Interviewer: A lone tryptophan lies among methionines at the binding site of our target, a DUF1428 domain-containing protein from an unclassified Massilia. The binder is a nanobody, numbered sequentially.

Target: MSRRCAAIWREFGAQEFRECVADDVKPGKLTSFPQSVDLRDGELVVFSWIVYPSRARRDEVNAKVMDDPRMAEFMKPENIPFDGKRMMIGGFEMVVDA

Starting nanobody: QVQLQESGGGLVQPGGSLRLSCAASGSDFYIYYLGWYRQPPGKQREWVATIYTRGSTKYADSVKGRFAISRDNAKNTVYLQMNDLKPEDTAVYYCNANYLFQHSWGQGTQVTVSS

Predicted structure:
């Protein structure tokens, strides 16, 4: 599923699509990745990001993704392997591109 | 994150009608798929209807022709008009908002169809 989603995002103009599972993610006293998503026993944190040429292009690409019937099927709650309520989404501006 | 609150449930006789409302708080209501799900007593939650960002709709076979989903982006509200109600429509009805893979759910409103 994830590779097919990445191909669709790239088809509509995303520059990069990355999805990673936890490899060396530890709990913290004050904050941590596991705390941020209310991680439960037997689960792994997944960290994903998508790169776009600009904010305007992100909004255009994401709108096309939301209009695509292939993506509508993937986004059904029964088809995702995680609790969508515990998912965080946000936009960031890249200030360093090395 | 969008927060959702359902209303309009109640007790109705078979063949009757109800209109459910779901008010959304938060910005950018227009970018979401909006939908209704229901959980009958002792059964798993099941999909009822979805209205997409451009206004197209889809329905479960069990409710086609009887239920109509609509949205009012100016009021941040999605509706479910339920006509010709049957006892098997008895359930807690949940509003759902979906952006990408993120889902938000309301607390539910009870609909009971009984003579």
């Amino acid at each position: 599923m994830s590779r097919r989603c990445a191909a669709i995002w790239r088809e509509f103009g995303a520059q990069e699509f990355r999805e990673c599972v936890a490899d060396d993610v530890k709990p913290g006293k004050l904050t941590s990745f596991p705390q941020s998503v209310d991680l439960r026993d037997g689960e792994l944190v997944v960290f994903s990001w998508i790169v776009y040429p600009s904010r305007a292009r992100r909004d255009e690409v994401n709108a096309k993704v939301m209009d695509d019937p292939r993506m509508a099927e993937f986004m059904k709650p029964e088809n995702i392997p995680f609790d969508g309520k515990r998912m965080m989404i946000g936009g960031f501006e890249m200030v360093v591109d090395a | 994150q969008v927060q959702l609150q359902e209303s309009g449930g109640g007790l109705v006789q078979p063949g009757g009608s109800l209109r459910l409302s779901c008010a959304a708080s938060g910005s950018d209501f227009y970018i979401y798929y909006l939908g209704w799900y229901r959980q009958p007593p002792g059964k798993q939650r099941e999909w009822v209807a979805t209205i997409y960002t451009r206004g197209s709709t889809k329905y479960a076979d069990s409710v086609k022709g009887r239920f109509a989903i609509s949205r009012d982006n100016a009021k941040n509200t999605v509706y479910l008009q339920m006509n010709d109600l049957k006892p098997e429509d008895t359930a807690v009805y949940y509003c759902n908002a979906n952006y990408l893979f993120q889902h938000s759910w309301g607390q539910g409103t009870q609909v009971t169809v009984s003579s």

Designer: All structures and outcomes here are computed, with no experiment behind them.

Interviewer: Weaker or stronger: the binder with Y33T, Y52M and N98R?

Designer: Neither, as predicted, so the start remains the running best. In CDR1, Thr33 gives up tyrosine's packing and its hydrogen bond to the backbone of target Met66. Arg98 in CDR3 now supplies that bond, and Met52 in CDR2 meets target Asp67, so gains may offset losses.

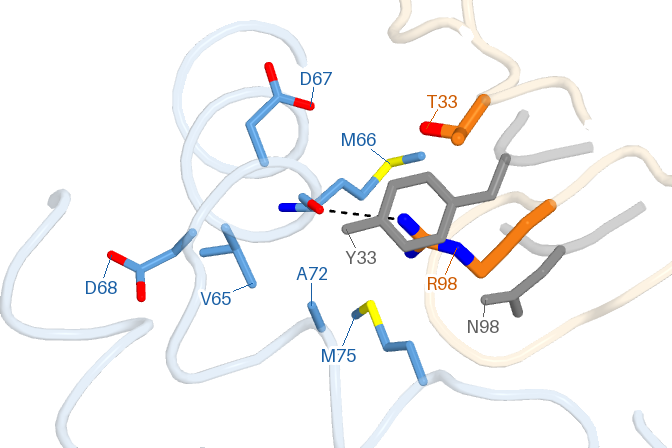
Y33T and N98R near target Met66 and Met75, with old side chains gray, new ones orange and target residues blue. Each close-up shows one of several predicted models, with close polar atoms joined by dashes; only those that persist from model to model count as bonds in the text.

Interviewer: Are T53A and R54L harmful or helpful to the complex?

Designer: Harmful in the prediction, with no reliable pose. Thr53 hydrogen-bonds to the target's Asp67 and Arg54 forms a salt bridge with it. Neither nonpolar side chain can do likewise.

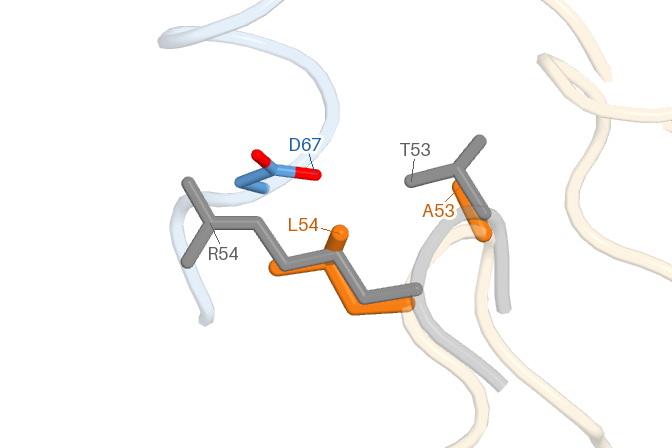
T53A and R54L beside target Asp67.

Interviewer: What do Y52L, R54K and H103Y do to binding strength?

Designer: Predicted strength increases, making this the running best. Leu52 packs against target Asp67, Pro69 and Ala72, where tyrosine only grazed Ala72. Lys54 trades the salt bridge for a backbone hydrogen bond. In CDR3, Tyr103 drops histidine's bond to target Met75 but keeps Pro77, adds Ile80 and Lys85, and hydrogen-bonds to Gly84. Broader packing may explain the gain, though no replacement is isolated.

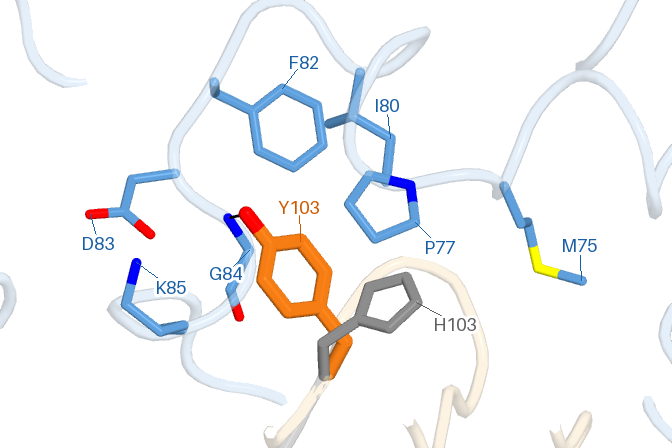
H103Y with target Pro77, Ile80, Gly84 and Lys85.

Interviewer: Weaker or stronger with L52K, T53L and L100D?

Designer: Much weaker, by prediction, and the pose is uncertain. Leu100 in CDR3 rests on the target's Trp9, Met66 and Ile89, probably a costly place for a charge. Thr53's hydroxyl goes too.

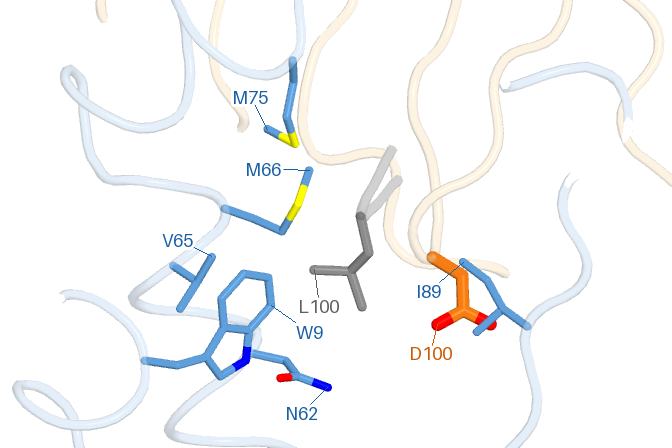
L100D, overlaid on the earlier pose, near target Trp9, Met66 and Ile89.

Interviewer: Do Y99W, F101L and Y103D harm or help?

Designer: They do serious predicted harm, leaving no dependable placement. The binder's Phe101 fills a hydrophobic pocket lined by target residues including Trp9, Met71, Phe74, Met75 and Phe82. Leucine may underfill it, while Asp103 lacks tyrosine's packing surface.

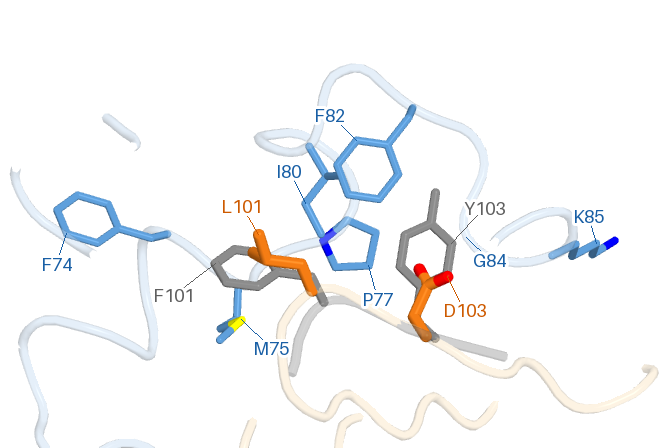
F101L and Y103D near target Phe74, Phe82 and Gly84.

Interviewer: What is the impact of L52I, T53I and F101L?

Designer: Computed binding strength falls sharply, without a settled pose. The pocket again loses its ring, and Ile53 cannot hydrogen-bond to target Asp67. Either could matter.

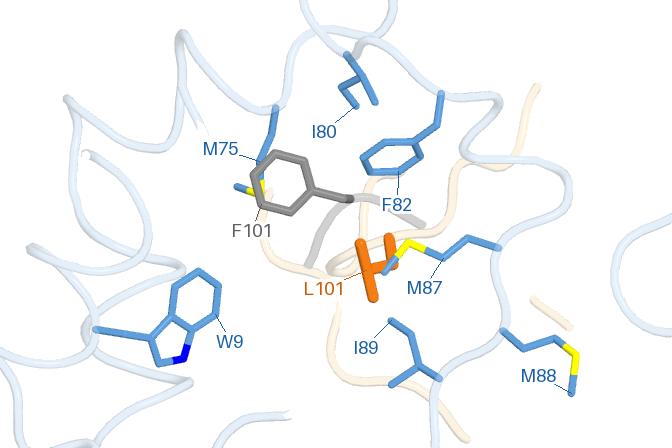
F101L, overlaid on the earlier pose, among target Trp9, Met75 and Phe82.

Interviewer: Is the variant with Y33W, K54R and Y103H weaker or stronger?

Designer: Far weaker in the model, which cannot place it convincingly. Arg54 and His103 restore starting residues, presumably forfeiting Tyr103's extra contacts. Tryptophan may crowd target Ala72 and Met75, where Tyr33 sits.

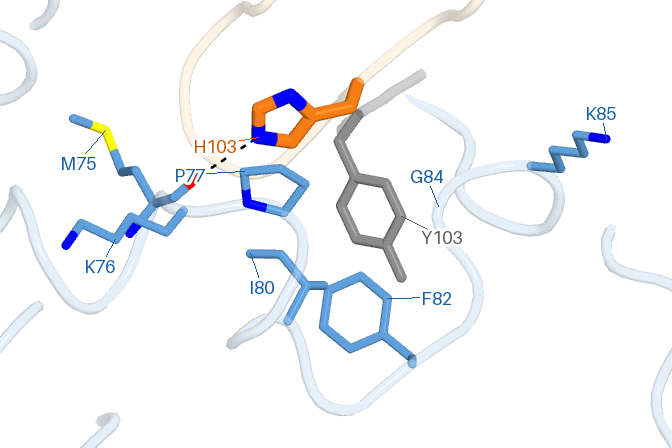
Y103H near target Pro77, Ile80 and Gly84.

Interviewer: Harmful or helpful: N98W with L100I?

Designer: Very harmful, by prediction, with no trustworthy pose. Small, polar Asn98 hydrogen-bonds to the backbone of target Met75, where tryptophan may not fit. Isoleucine branches earlier than leucine and could sit differently against target Trp9.

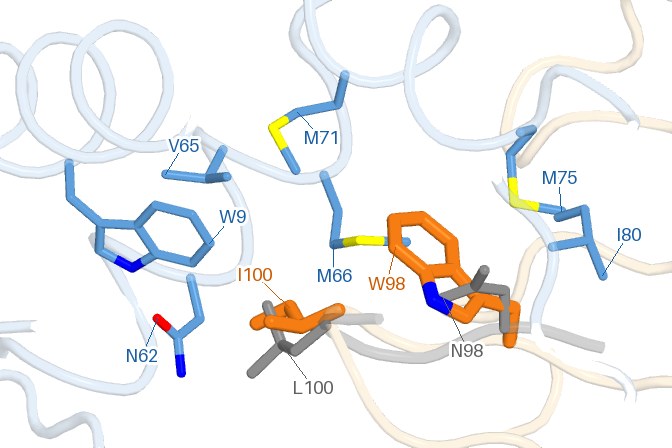
N98W and L100I near target Trp9, Met66 and Met75.

Interviewer: How do L52R, Y99V and Y103H affect binding?

Designer: Expected strength drops steeply, and the arrangement is unresolved. Valine has less reach than Tyr99, which covers target Met66 and Ile89. Leu52 and Tyr103 also go, so three packing contacts are at risk together.

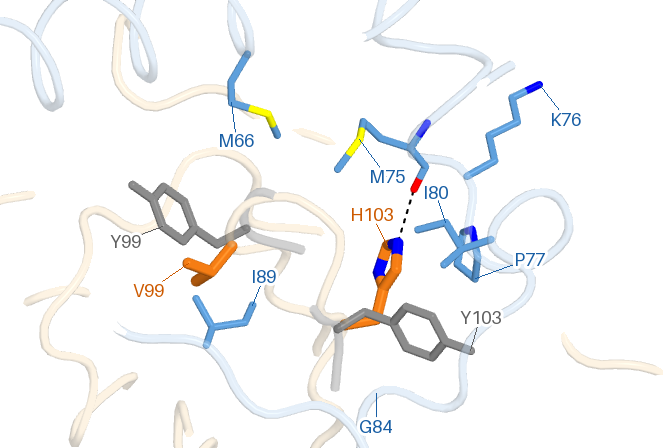
Y99V and Y103H near target Met66, Ile89 and Pro77.

Interviewer: Weaker or stronger with L52F, F101Y and Q102Y?

Designer: Predicted to be much weaker, with no clear docking. Tyr101 would bring a hydroxyl into the nonpolar pocket, and Tyr102 removes the amide that bonds to the backbone of target Met87.

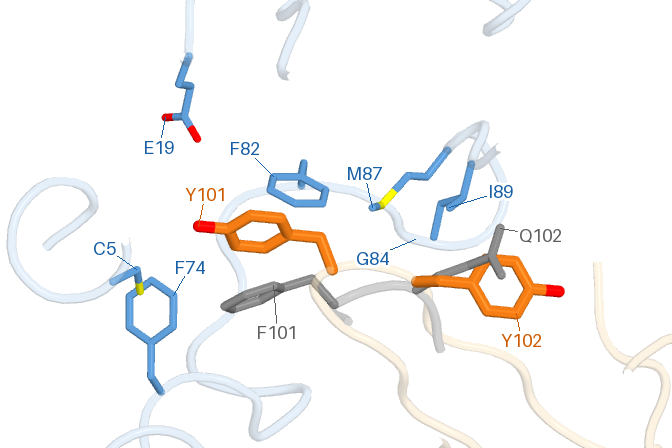
F101Y and Q102Y near target Phe74, Phe82 and Met87.

Interviewer: Do T53K and F101W hurt or help?

Designer: They hurt the modelled complex badly, leaving its geometry in doubt. Tryptophan may be too large for Phe101's pocket. Lysine could pair with target Asp67 in principle, but is much longer than the threonine bonded there.

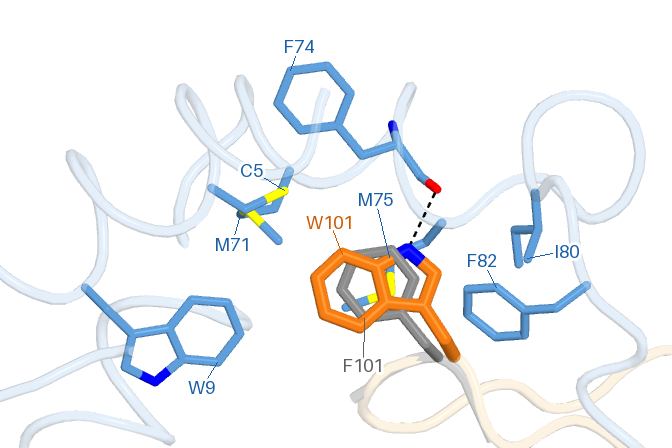
F101W among target Trp9, Met71, Phe74 and Phe82.

Interviewer: What happens to binding with Y33K and L100F?

Designer: Predicted strength decreases greatly, and no firm pose emerges. Lysine brings charge to the target's nonpolar Ala72 and Met75, while phenylalanine may overfill Leu100's place beside target Trp9.

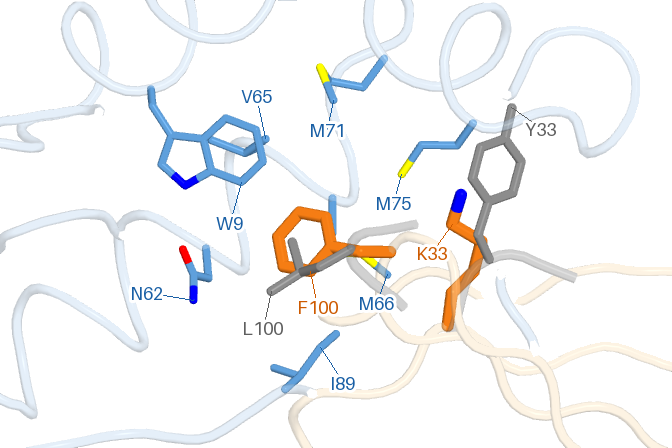
Y33K and L100F near target Trp9, Met66 and Met75.

Interviewer: Weaker or stronger with L52V, L100F and F101V?

Designer: Far weaker, as computed, again without a credible pose. Moving the ring from position 101 to 100 keeps the loop hydrophobic, but valine probably leaves much of the pocket empty.

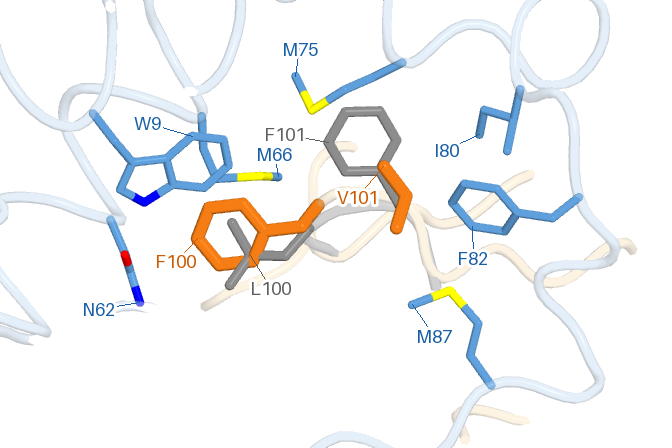
L100F and F101V near target Trp9, Met75 and Phe82.

Interviewer: Are L52A, Y99H and L100R harmful or helpful?

Designer: Severely harmful in the prediction, which finds no secure fit. Ala52 offers little packing surface, and His99 and Arg100 put polar groups where tyrosine and leucine cover target Met66 and Ile89.

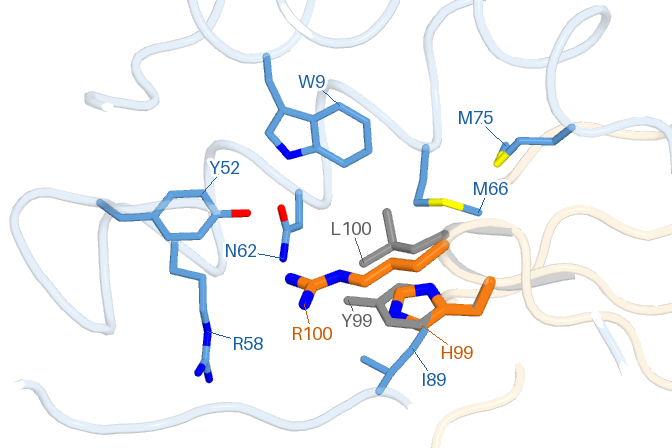
Y99H and L100R, overlaid on the earlier pose, near target Trp9, Met66 and Ile89.

Interviewer: What impact do L52I, N98F and F101W have?

Designer: Modelled binding strength plunges, and the placement is unreliable. Phe98 cannot make asparagine's bond to target Met75, and enlarging both 98 and 101 may crowd that methionine.

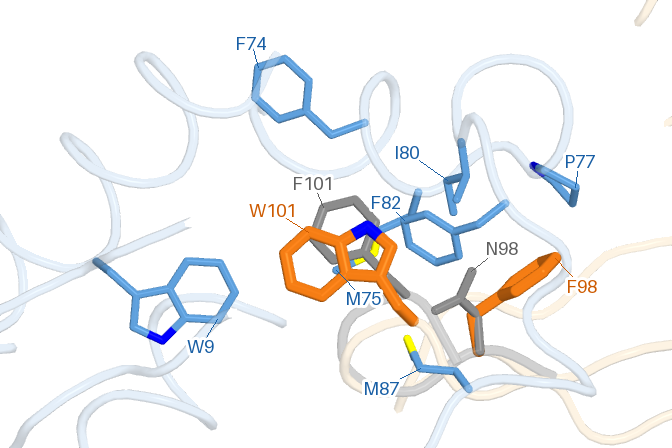
N98F and F101W near target Met75, Phe74 and Phe82.

Interviewer: Weaker or stronger with Y33I and S56R?

Designer: Much stronger, by prediction, and this becomes the running best. Ile33 gives up tyrosine's hydrogen bond to target Ala72 and its contact with Met75, packing instead on Met66 and Ala72. In CDR2, Arg56 reaches target Pro69, where serine had no steady contact. A compact hydrophobe may suit this helical surface, but either replacement could drive the gain.

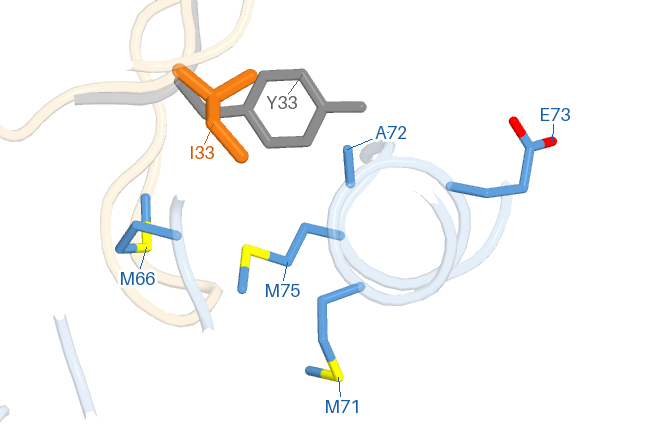
Y33I near target Met66, Ala72 and Met75.

Interviewer: Do Y32D and Y103M harm or help that design?

Designer: The predicted harm is large. Position 32 only brushes target Met66 either way. Met103 keeps target Pro77 and the backbone-to-backbone bond with Gly84, but loses Ile80, Lys85 and the second Gly84 bond. The binder's Tyr37 also loses target Glu78. Removing Tyr103's ring plausibly contributes, though Asp32's charge may too.

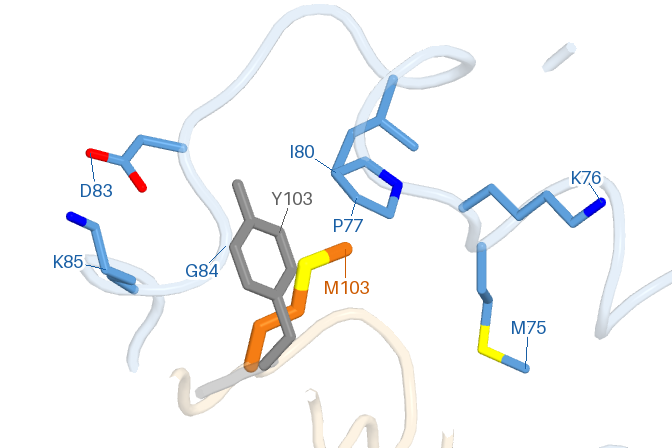
Y103M with target Pro77, Ile80, Gly84 and Lys85.

Interviewer: How do I33S, K54R and N96D affect binding strength?

Designer: Predicted strength decreases. Ser33 only skims target Met66 and loses Ala72, while Asp96 loses a faint contact with target Pro77. Arg54 gains a backbone bond to target Asp67, but Leu52 slips off target Pro69. Lost packing seems the likeliest cause.

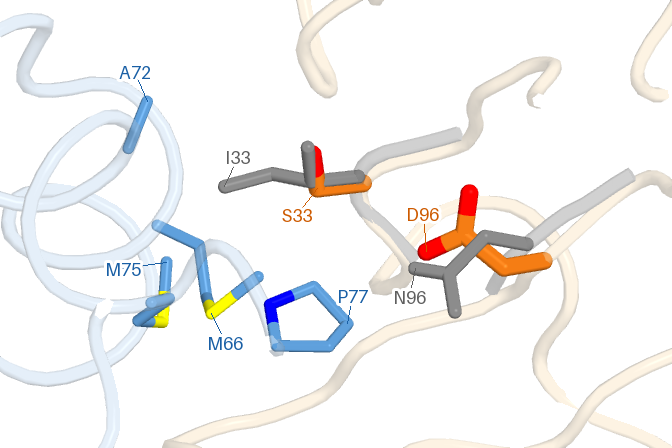
I33S and N96D near target Met66, Ala72 and Pro77.

Interviewer: Which design is best overall?

Designer: The one carrying Y33I, Y52L, R54K, S56R and H103Y. Its interface is confidently modelled, and its predicted binding is far better than the start's.

Final nanobody: QVQLQESGGGLVQPGGSLRLSCAASGSDFYIYILGWYRQPPGKQREWVATILTKGRTKYADSVKGRFAISRDNAKNTVYLQMNDLKPEDTAVYYCNANYLFQYSWGQGTQVTVSS

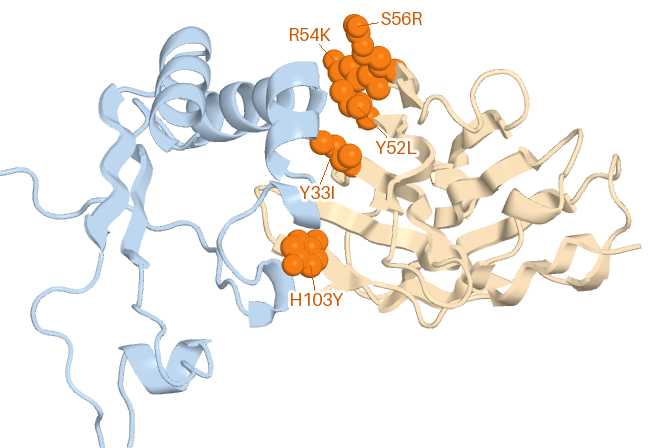
The final complex, target pale blue and binder pale orange, with side chains that differ from the start as orange spheres.

Interviewer: What does this target want from a binder?

Designer: The predictions favor a closely fitted CDR3: Phe101 in the hydrophobic pocket, Leu100 against target Trp9 and Met66, and aromatic Tyr99 and Tyr103 on either side. Polar Asn98, Gln102 and Tyr103 bond to the target's backbone. Along the target's stretch from Met66 to Ala72, they favor aliphatic Ile33 and Leu52, small Thr53, and long, basic Lys54 and Arg56.

They argue against replacing Thr53, Leu100 or Phe101, even conservatively, since every variant doing so loses a reliable pose. They also discourage charges on the hydrophobic patch, bulky rings at 98 and smaller side chains at 103. Because replacements always come in groups, each single-position preference remains an inference.